Scientist: What kind of surface does this nanobody cover on its target, a DUF5666 domain-containing protein from Bacteroidota?

Colleague: A patch of strands and loops that mixes charged, polar and hydrophobic side chains. Every structure and outcome we discuss is computed rather than measured.

Scientist: The target sequence is MKPTCIAYTNTNEYNIQTCGFSIRPLKNKLYSDEKTILFVLAIFVSCSLMKADPAKKVNVTYQDGKLKVEALHKVRNASNHFIDQVVVKVNGKEMKTIRLDKQTSTASQLVEIELPDLKKGDQIEVVTRCNEFGKKNGKLIL

The starting nanobody, numbered straight along its chain rather than by an antibody scheme, is QVQLVETGGGLVQPGGSLRLSCTASGFTFSKRRMTWYRQAPGKQRELVAVISASGKKTNYTDSVRGRFTISRDNTKNMVYLQMNSLKPEDTAVYYCNVLDSDSWGQGTQVTVSS

Folding the sequences together gives this model.
Amino acid sequence: MKPTCIAYTNTNEYNIQTCGFSIRPLKNKLYSDEKTILFVLAIFVSCSLMKADPAKKVNVTYQDGKLKVEALHKVRNASNHFIDQVVVKVNGKEMKTIRLDKQTSTASQLVEIELPDLKKGDQIEVVTRCNEFGKKNGKLIL
Amino acid sequence: QVQLVETGGGLVQPGGSLRLSCTASGFTFSKRRMTWYRQAPGKQRELVAVISASGKKTNYTDSVRGRFTISRDNTKNMVYLQMNSLKPEDTAVYYCNVLDSDSWGQGTQVTVSS
Repeated sequence: MKPTCIAYTNTNEYNIQTCGFSIRPLKNKLYSDEKTILFVLAIFVSCSLMKADPAKKVNVTYQDGKLKVEALHKVRNASNHFIDQVVVKVNGKEMKTIRLDKQTSTASQLVEIELPDLKKGDQIEVVTRCNEFGKKNGKLIL
Repeated sequence: QVQLVETGGGLVQPGGSLRLSCTASGFTFSKRRMTWYRQAPGKQRELVAVISASGKKTNYTDSVRGRFTISRDNTKNMVYLQMNSLKPEDTAVYYCNVLDSDSWGQGTQVTVSS
């Protein structure tokens, strides 16, 4: 089993990279030309950029007093890996926090929120958060 | 009701080590992120470390990064904080919590002094 190292860029994002005992030797022997070195560096950069697992996109719509939130978030097990929190902000003020204990499907988290008092010009921000870290927002201006 | 019990604190000299333990109940432990906080005298409670539900991802406040390690055992509903290279500024009451919960245990006192 290879050990896993976690590199942190800041408190809001997490980078995960595989730390093998041979990372340093690999750069000298296997990477004899510039294209090979760039390809291997791109692989390591991709591993370093495998950060927290936020939703890929958060779609927000409003109809009939209900805010409809779709967090696109592909997972293998919707019961153990899911968007576990949805926070709704209106004009910068936190109005609702929804906690979830599973995902609607392996492709997305779907949440409907009753907010009947919204009006034209309101700025809506929805922040979604994964139980394996990572957050993604969606915005809507009515 | 969320219940959290912290143990493992004590008096230690600078440079020493301690391992804190937290037993959690009242929620589905394996589905929730877990945290360690600390509160020094006269200061606000501050985040120390966080661990994802699966335990595969962690983060730390800058002052403890490289010295503290958070881990968890989802079969025992326990979260741990291994504290190495302790400094006097690490002196505080340490609390575990499930992220975003208002329920707190009594905490465990860590004192680092010569």

Each variant is compared with the parent, the best design so far. How do you rate the binder edits R32Y/K56L, in CDR1 and CDR2?

Colleague: The starting design has no reliable pose, so the old contacts are unknown. The pair is predicted to be harmful. The variant has no reliable pose either, and neither edit can be singled out.

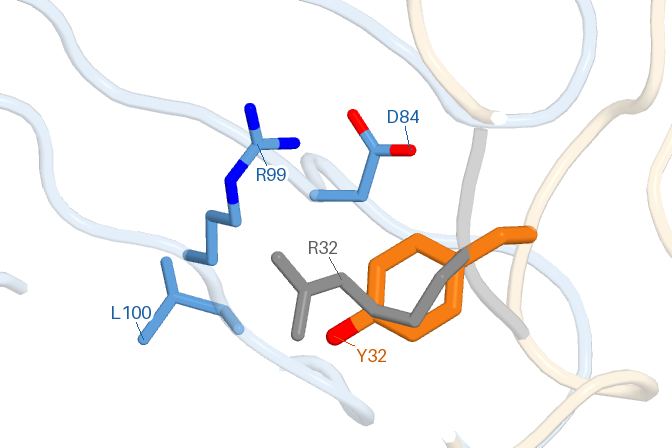
R32Y with target D84, R99 and L100; in all close-ups the old side chain is gray, the new one orange and the target's residues blue. The close-ups each come from a single predicted structure, whose polar contacts are dashed; a bond that most other predictions lack is treated as absent in the text.

Scientist: Is the interaction likely to be reinforced by V50Y, an aromatic ring in CDR2?

Colleague: No, likely undermined. With neither valine nor tyrosine confidently placed, contacts can't say why.

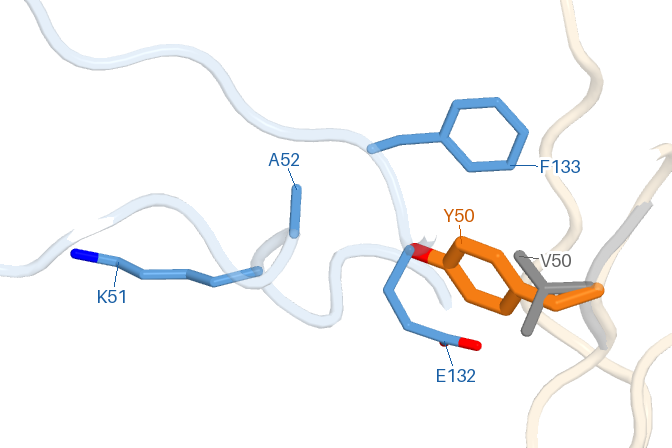
V50Y with target K51, A52, E132 and F133, the old binder laid onto the new pose.

Scientist: Would A53Q, a longer, polar side chain in CDR2, be a step backward?

Colleague: Yes, predicted binding worsens. The placement stays too uncertain to explain it.

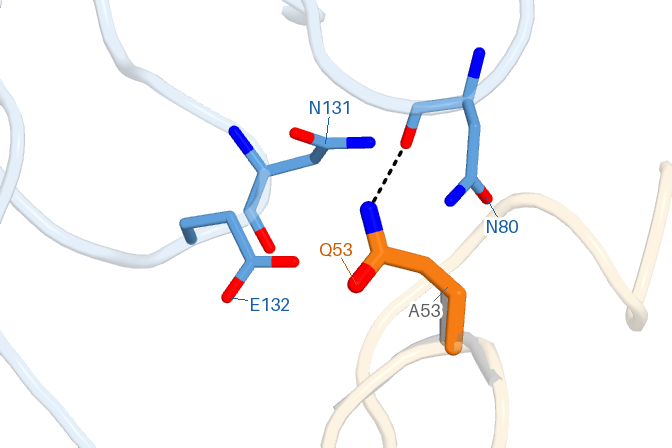
A53Q with target N80, N131 and E132, the old binder laid onto the new pose.

Scientist: Which way does K56R, keeping that CDR2 charge, shift affinity?

Colleague: Downward, in the prediction. There are again no trustworthy contacts, and the starting design remains the parent.

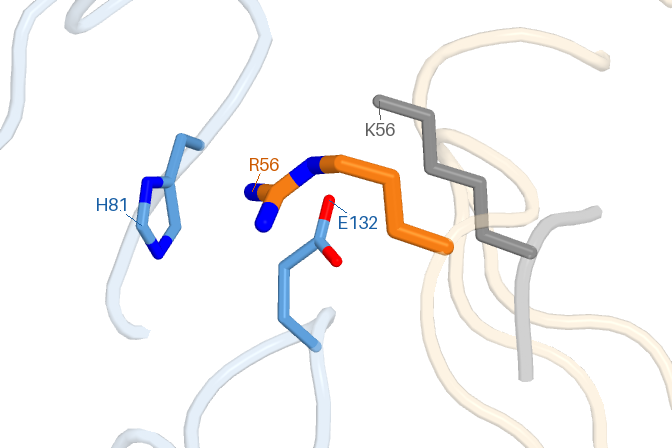
K56R with target H81 and E132.

Scientist: How do you rate V50M, replacing the unplaced valine with a longer, flexible side chain?

Colleague: Highly beneficial, most likely. A confident pose appears, with binder M50 against target F133. Methionine may mold itself to that ring in a way that shorter valine and rigid tyrosine don't in this background. This becomes the parent.

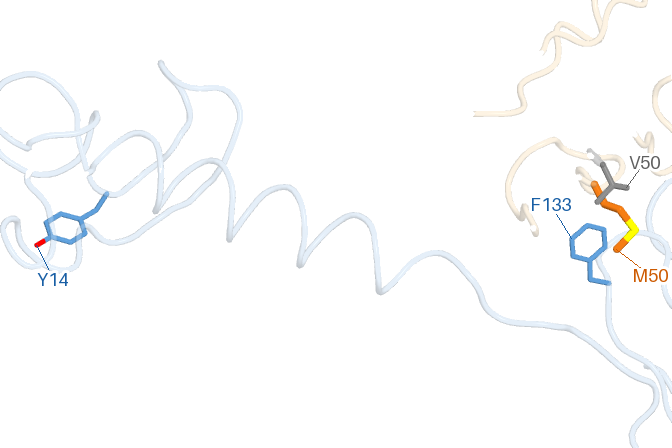
V50M with target Y14 and F133.

Scientist: Binder R32 now hydrogen-bonds to the backbone of target L100 and rests against target D101. Is the interaction reinforced by R32Y alone?

Colleague: No, it is likely severely undermined. The model no longer settles on a pose, perhaps because tyrosine lacks arginine's charge and flexible reach.

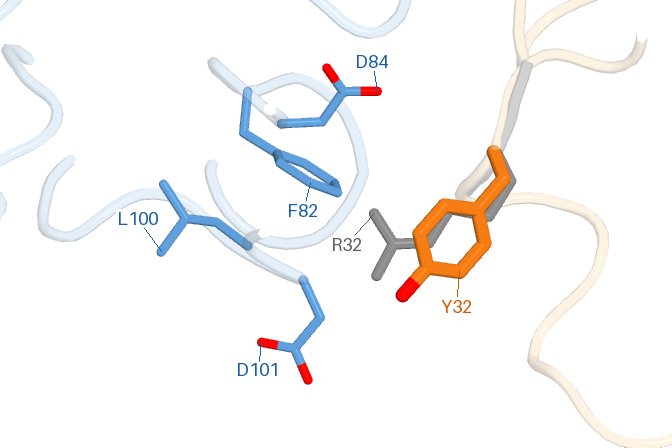
R32Y with target F82, D84, L100 and D101, the variant laid onto the earlier pose.

Scientist: Would R32V, putting a small hydrophobic residue at those same contacts, be a step backward?

Colleague: Yes, predicted binding worsens sharply, and the pose becomes unreliable. Valine's side chain cannot donate that hydrogen bond.

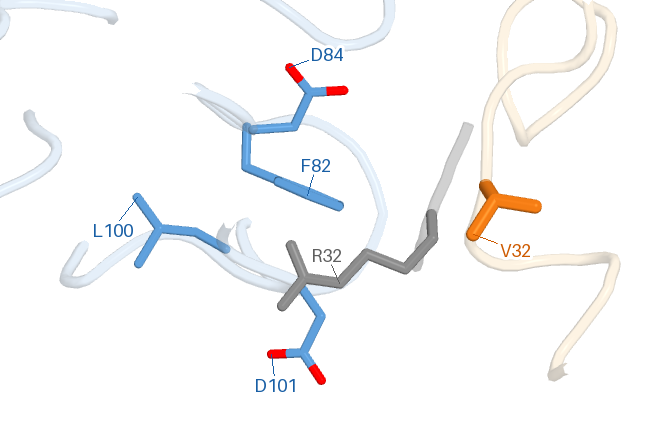
R32V with target F82, D84, L100 and D101.

Scientist: And which way does affinity move with R32K, which keeps the charge?

Colleague: Steeply downward, the prediction says, again without a dependable pose. Charge alone is evidently insufficient. All three replacements suggest this parent needs arginine's broad, hydrogen-bonding guanidinium group, so R32 stays.

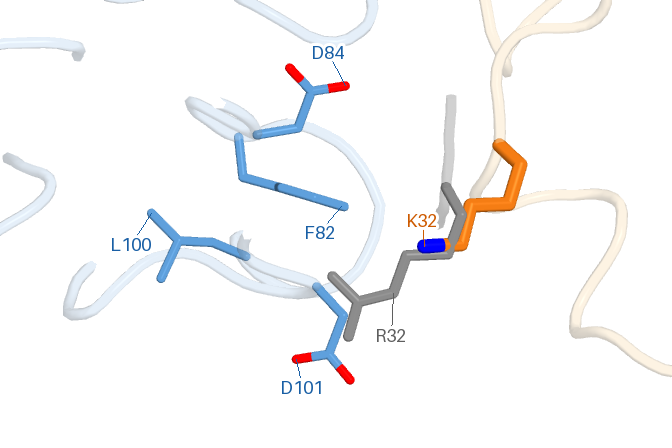
R32K with target F82, D84, L100 and D101.

Scientist: Binder R33, in CDR1, forms a salt bridge with target D84 and lies against R129, N131 and F133. Binder T58, in CDR2, only grazes target F133. How do you rate R33Q/T58Y?

Colleague: Beneficial, most likely, giving a new parent. The pose shifts: Q33 hydrogen-bonds to the backbone of target C130 and still lies against N131 and F133, while Y58 meets target M50. The salt bridge goes, as does binder R32's bond to target L100. Removing a positive charge beside target R129 may compensate, but this pair doesn't separate the two edits.

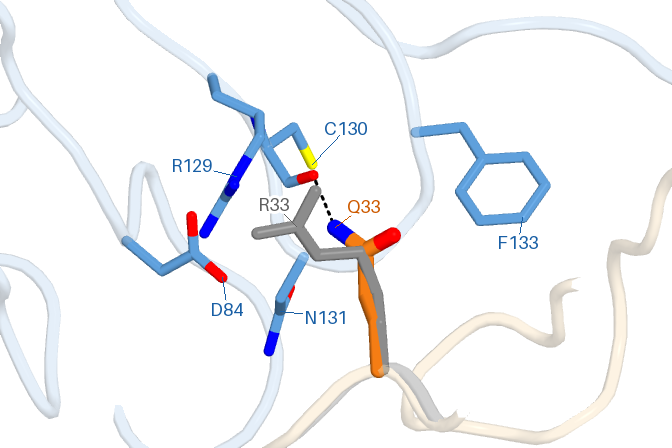
R33Q with target D84, R129, C130, N131 and F133, the old binder laid onto the new pose.

Scientist: Binder N59, in CDR2, just brushes target M50 and F133. Is the interaction reinforced by N59D?

Colleague: No, likely left about as is. In a shifted pose, D59 only skims target F133, and binder Y58 loses its packing with target M50. The new charge seems to find no partner, and the parent keeps N59.

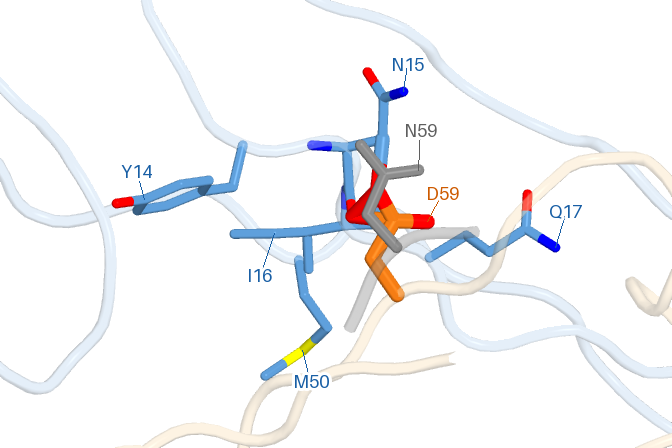
N59D with target Y14, N15, I16, Q17 and M50.

Scientist: Binder K57, in CDR2, hydrogen-bonds to the backbones of target K51 and E132, and lies against both and F133. Would K57R be a step backward?

Colleague: No, a predicted step forward, and it is carried on. As the pose adjusts, arginine keeps both hydrogen bonds, adds a salt bridge with target E132 and reaches target M50. Its guanidinium can plausibly serve backbone oxygens and a carboxylate at once.

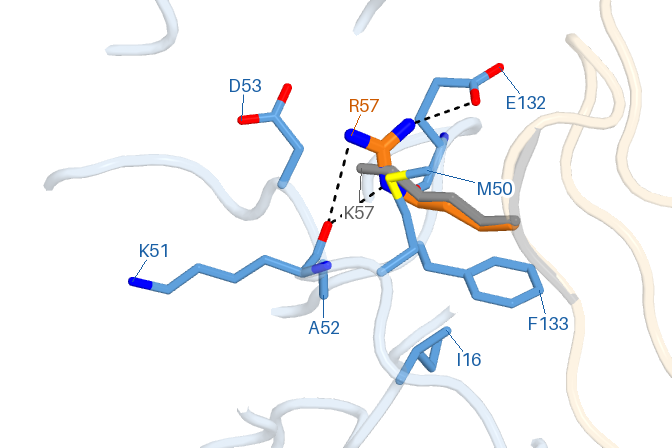
K57R with target I16, M50, K51, A52, D53, E132 and F133, the old binder laid onto the new pose.

Scientist: Which way does affinity shift with R57G, removing the side chain that makes those contacts?

Colleague: Downward; affinity likely drops. Glycine retains only glancing contact with target K51 and F133. The shifted pose gives binder D100 a salt bridge with target R99, apparently too little to replace the lost bonds and packing. R57 stays.

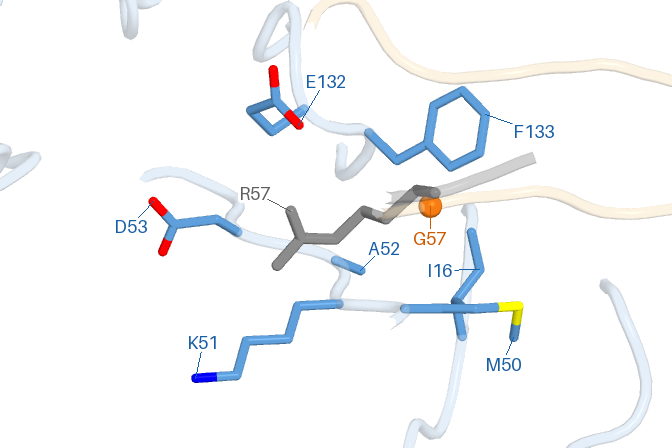
R57G with target I16, M50, K51, A52, D53, E132 and F133.

Scientist: In CDR3, binder D100 has a salt bridge with target R129, a hydrogen bond to Q85 and, through its own backbone, another to R99. How do you rate D100P?

Colleague: Harmful, most likely, so D100 stays. Proline merely rests against target R99, having neither a charge nor a backbone NH. The pose moves, binder R32 regains its bond to target L100, and binder L99 trades packing on target R129 for a backbone hydrogen bond. That seemingly cannot replace an acid between two arginines.

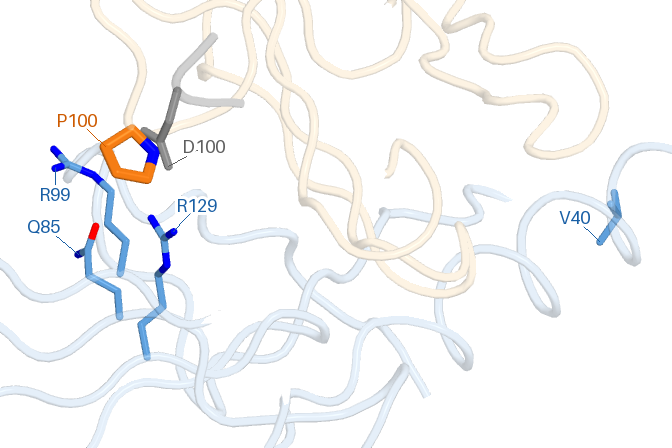
D100P with target V40, Q85, R99 and R129.

Scientist: Binder Q33 bonds to target C130's backbone and lies against N131 and F133, while binder M50 sits on target F133. Is the interaction reinforced by Q33M/M50V?

Colleague: No, likely about unchanged, and the parent stands. After a pose shift, M33 loses the hydrogen bond but packs against target R129, N131 and F133, and V50 touches target Y14 and F133. So methionine at 50 isn't indispensable in this background. The edits might offset each other, or each might matter little.

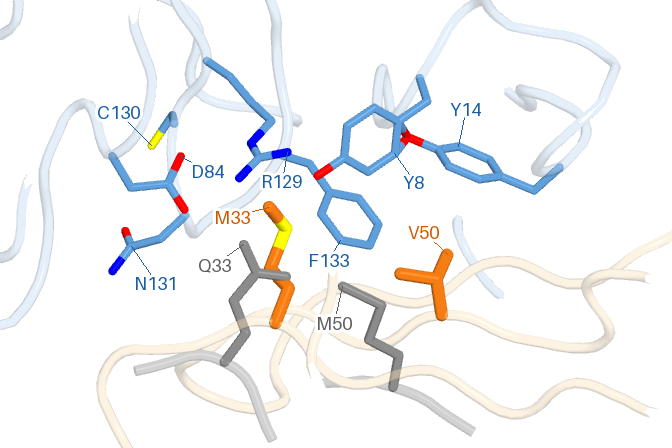
Q33M/M50V with target Y8, Y14, D84, R129, C130, N131 and F133.

Scientist: Binder Y58 now hardly touches target F133. Would Y58T, restoring the original residue, be a step backward?

Colleague: No, predicted binding improves, and the edit is kept. Threonine makes equally little contact, so the cause may be the accompanying pose shift. Binder D100 gains a salt bridge with target R99, and binder R57 gains packing on target A52 while losing its bonds to the K51 and E132 backbones. This hints that R33Q drove the earlier paired gain, though the background has since changed.

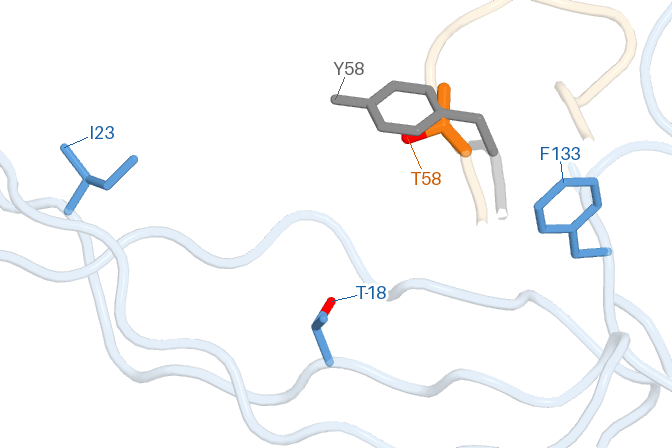
Y58T with target T18, I23 and F133.

Scientist: Which design comes out best overall?

Colleague: That one, carrying R33Q/V50M/K57R. It has a confident modelled interface and far better predicted binding than the start. Its sequence is QVQLVETGGGLVQPGGSLRLSCTASGFTFSKRQMTWYRQAPGKQRELVAMISASGKRTNYTDSVRGRFTISRDNTKNMVYLQMNSLKPEDTAVYYCNVLDSDSWGQGTQVTVSS

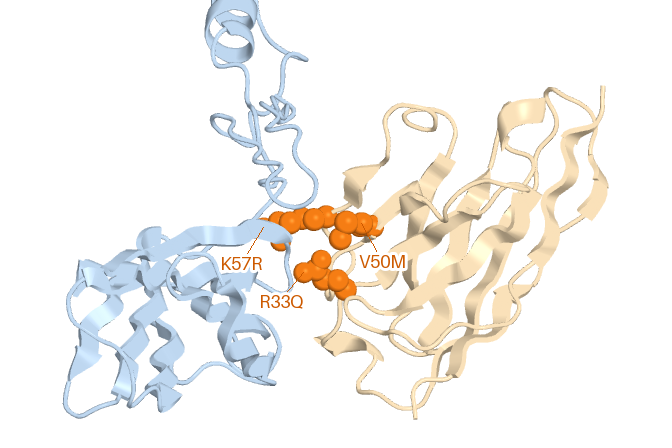
The whole final complex, with the target pale blue, the binder pale orange and side chains that differ from the start as orange spheres.

Scientist: So what does this target want from a binder?

Colleague: The predictions favor covering target N131, E132 and F133. That means a moderately sized hydrophobic residue at binder 50, against target Y14 and F133, and a long, neutral one at 33, such as glutamine reaching the target's C130 backbone. Target E132 takes a salt bridge from arginine at binder 57 and hydrogen bonds from binder S52, A53's backbone and S54. On the flanks, an acid at binder 100 pairs with target R99 and R129, and binder K31 bonds to the backbones of target S79 and D101, though K31 is never varied.

They also favor keeping arginine at binder 32, although its replacements come before the pose shifts, and its final neighbor is the like-charged target R99. They disfavor glycine at binder 57, proline at 100 and tyrosine at 58. Tyrosine at 50 and glutamine at 53 also fare worse, but only in designs without a reliable pose.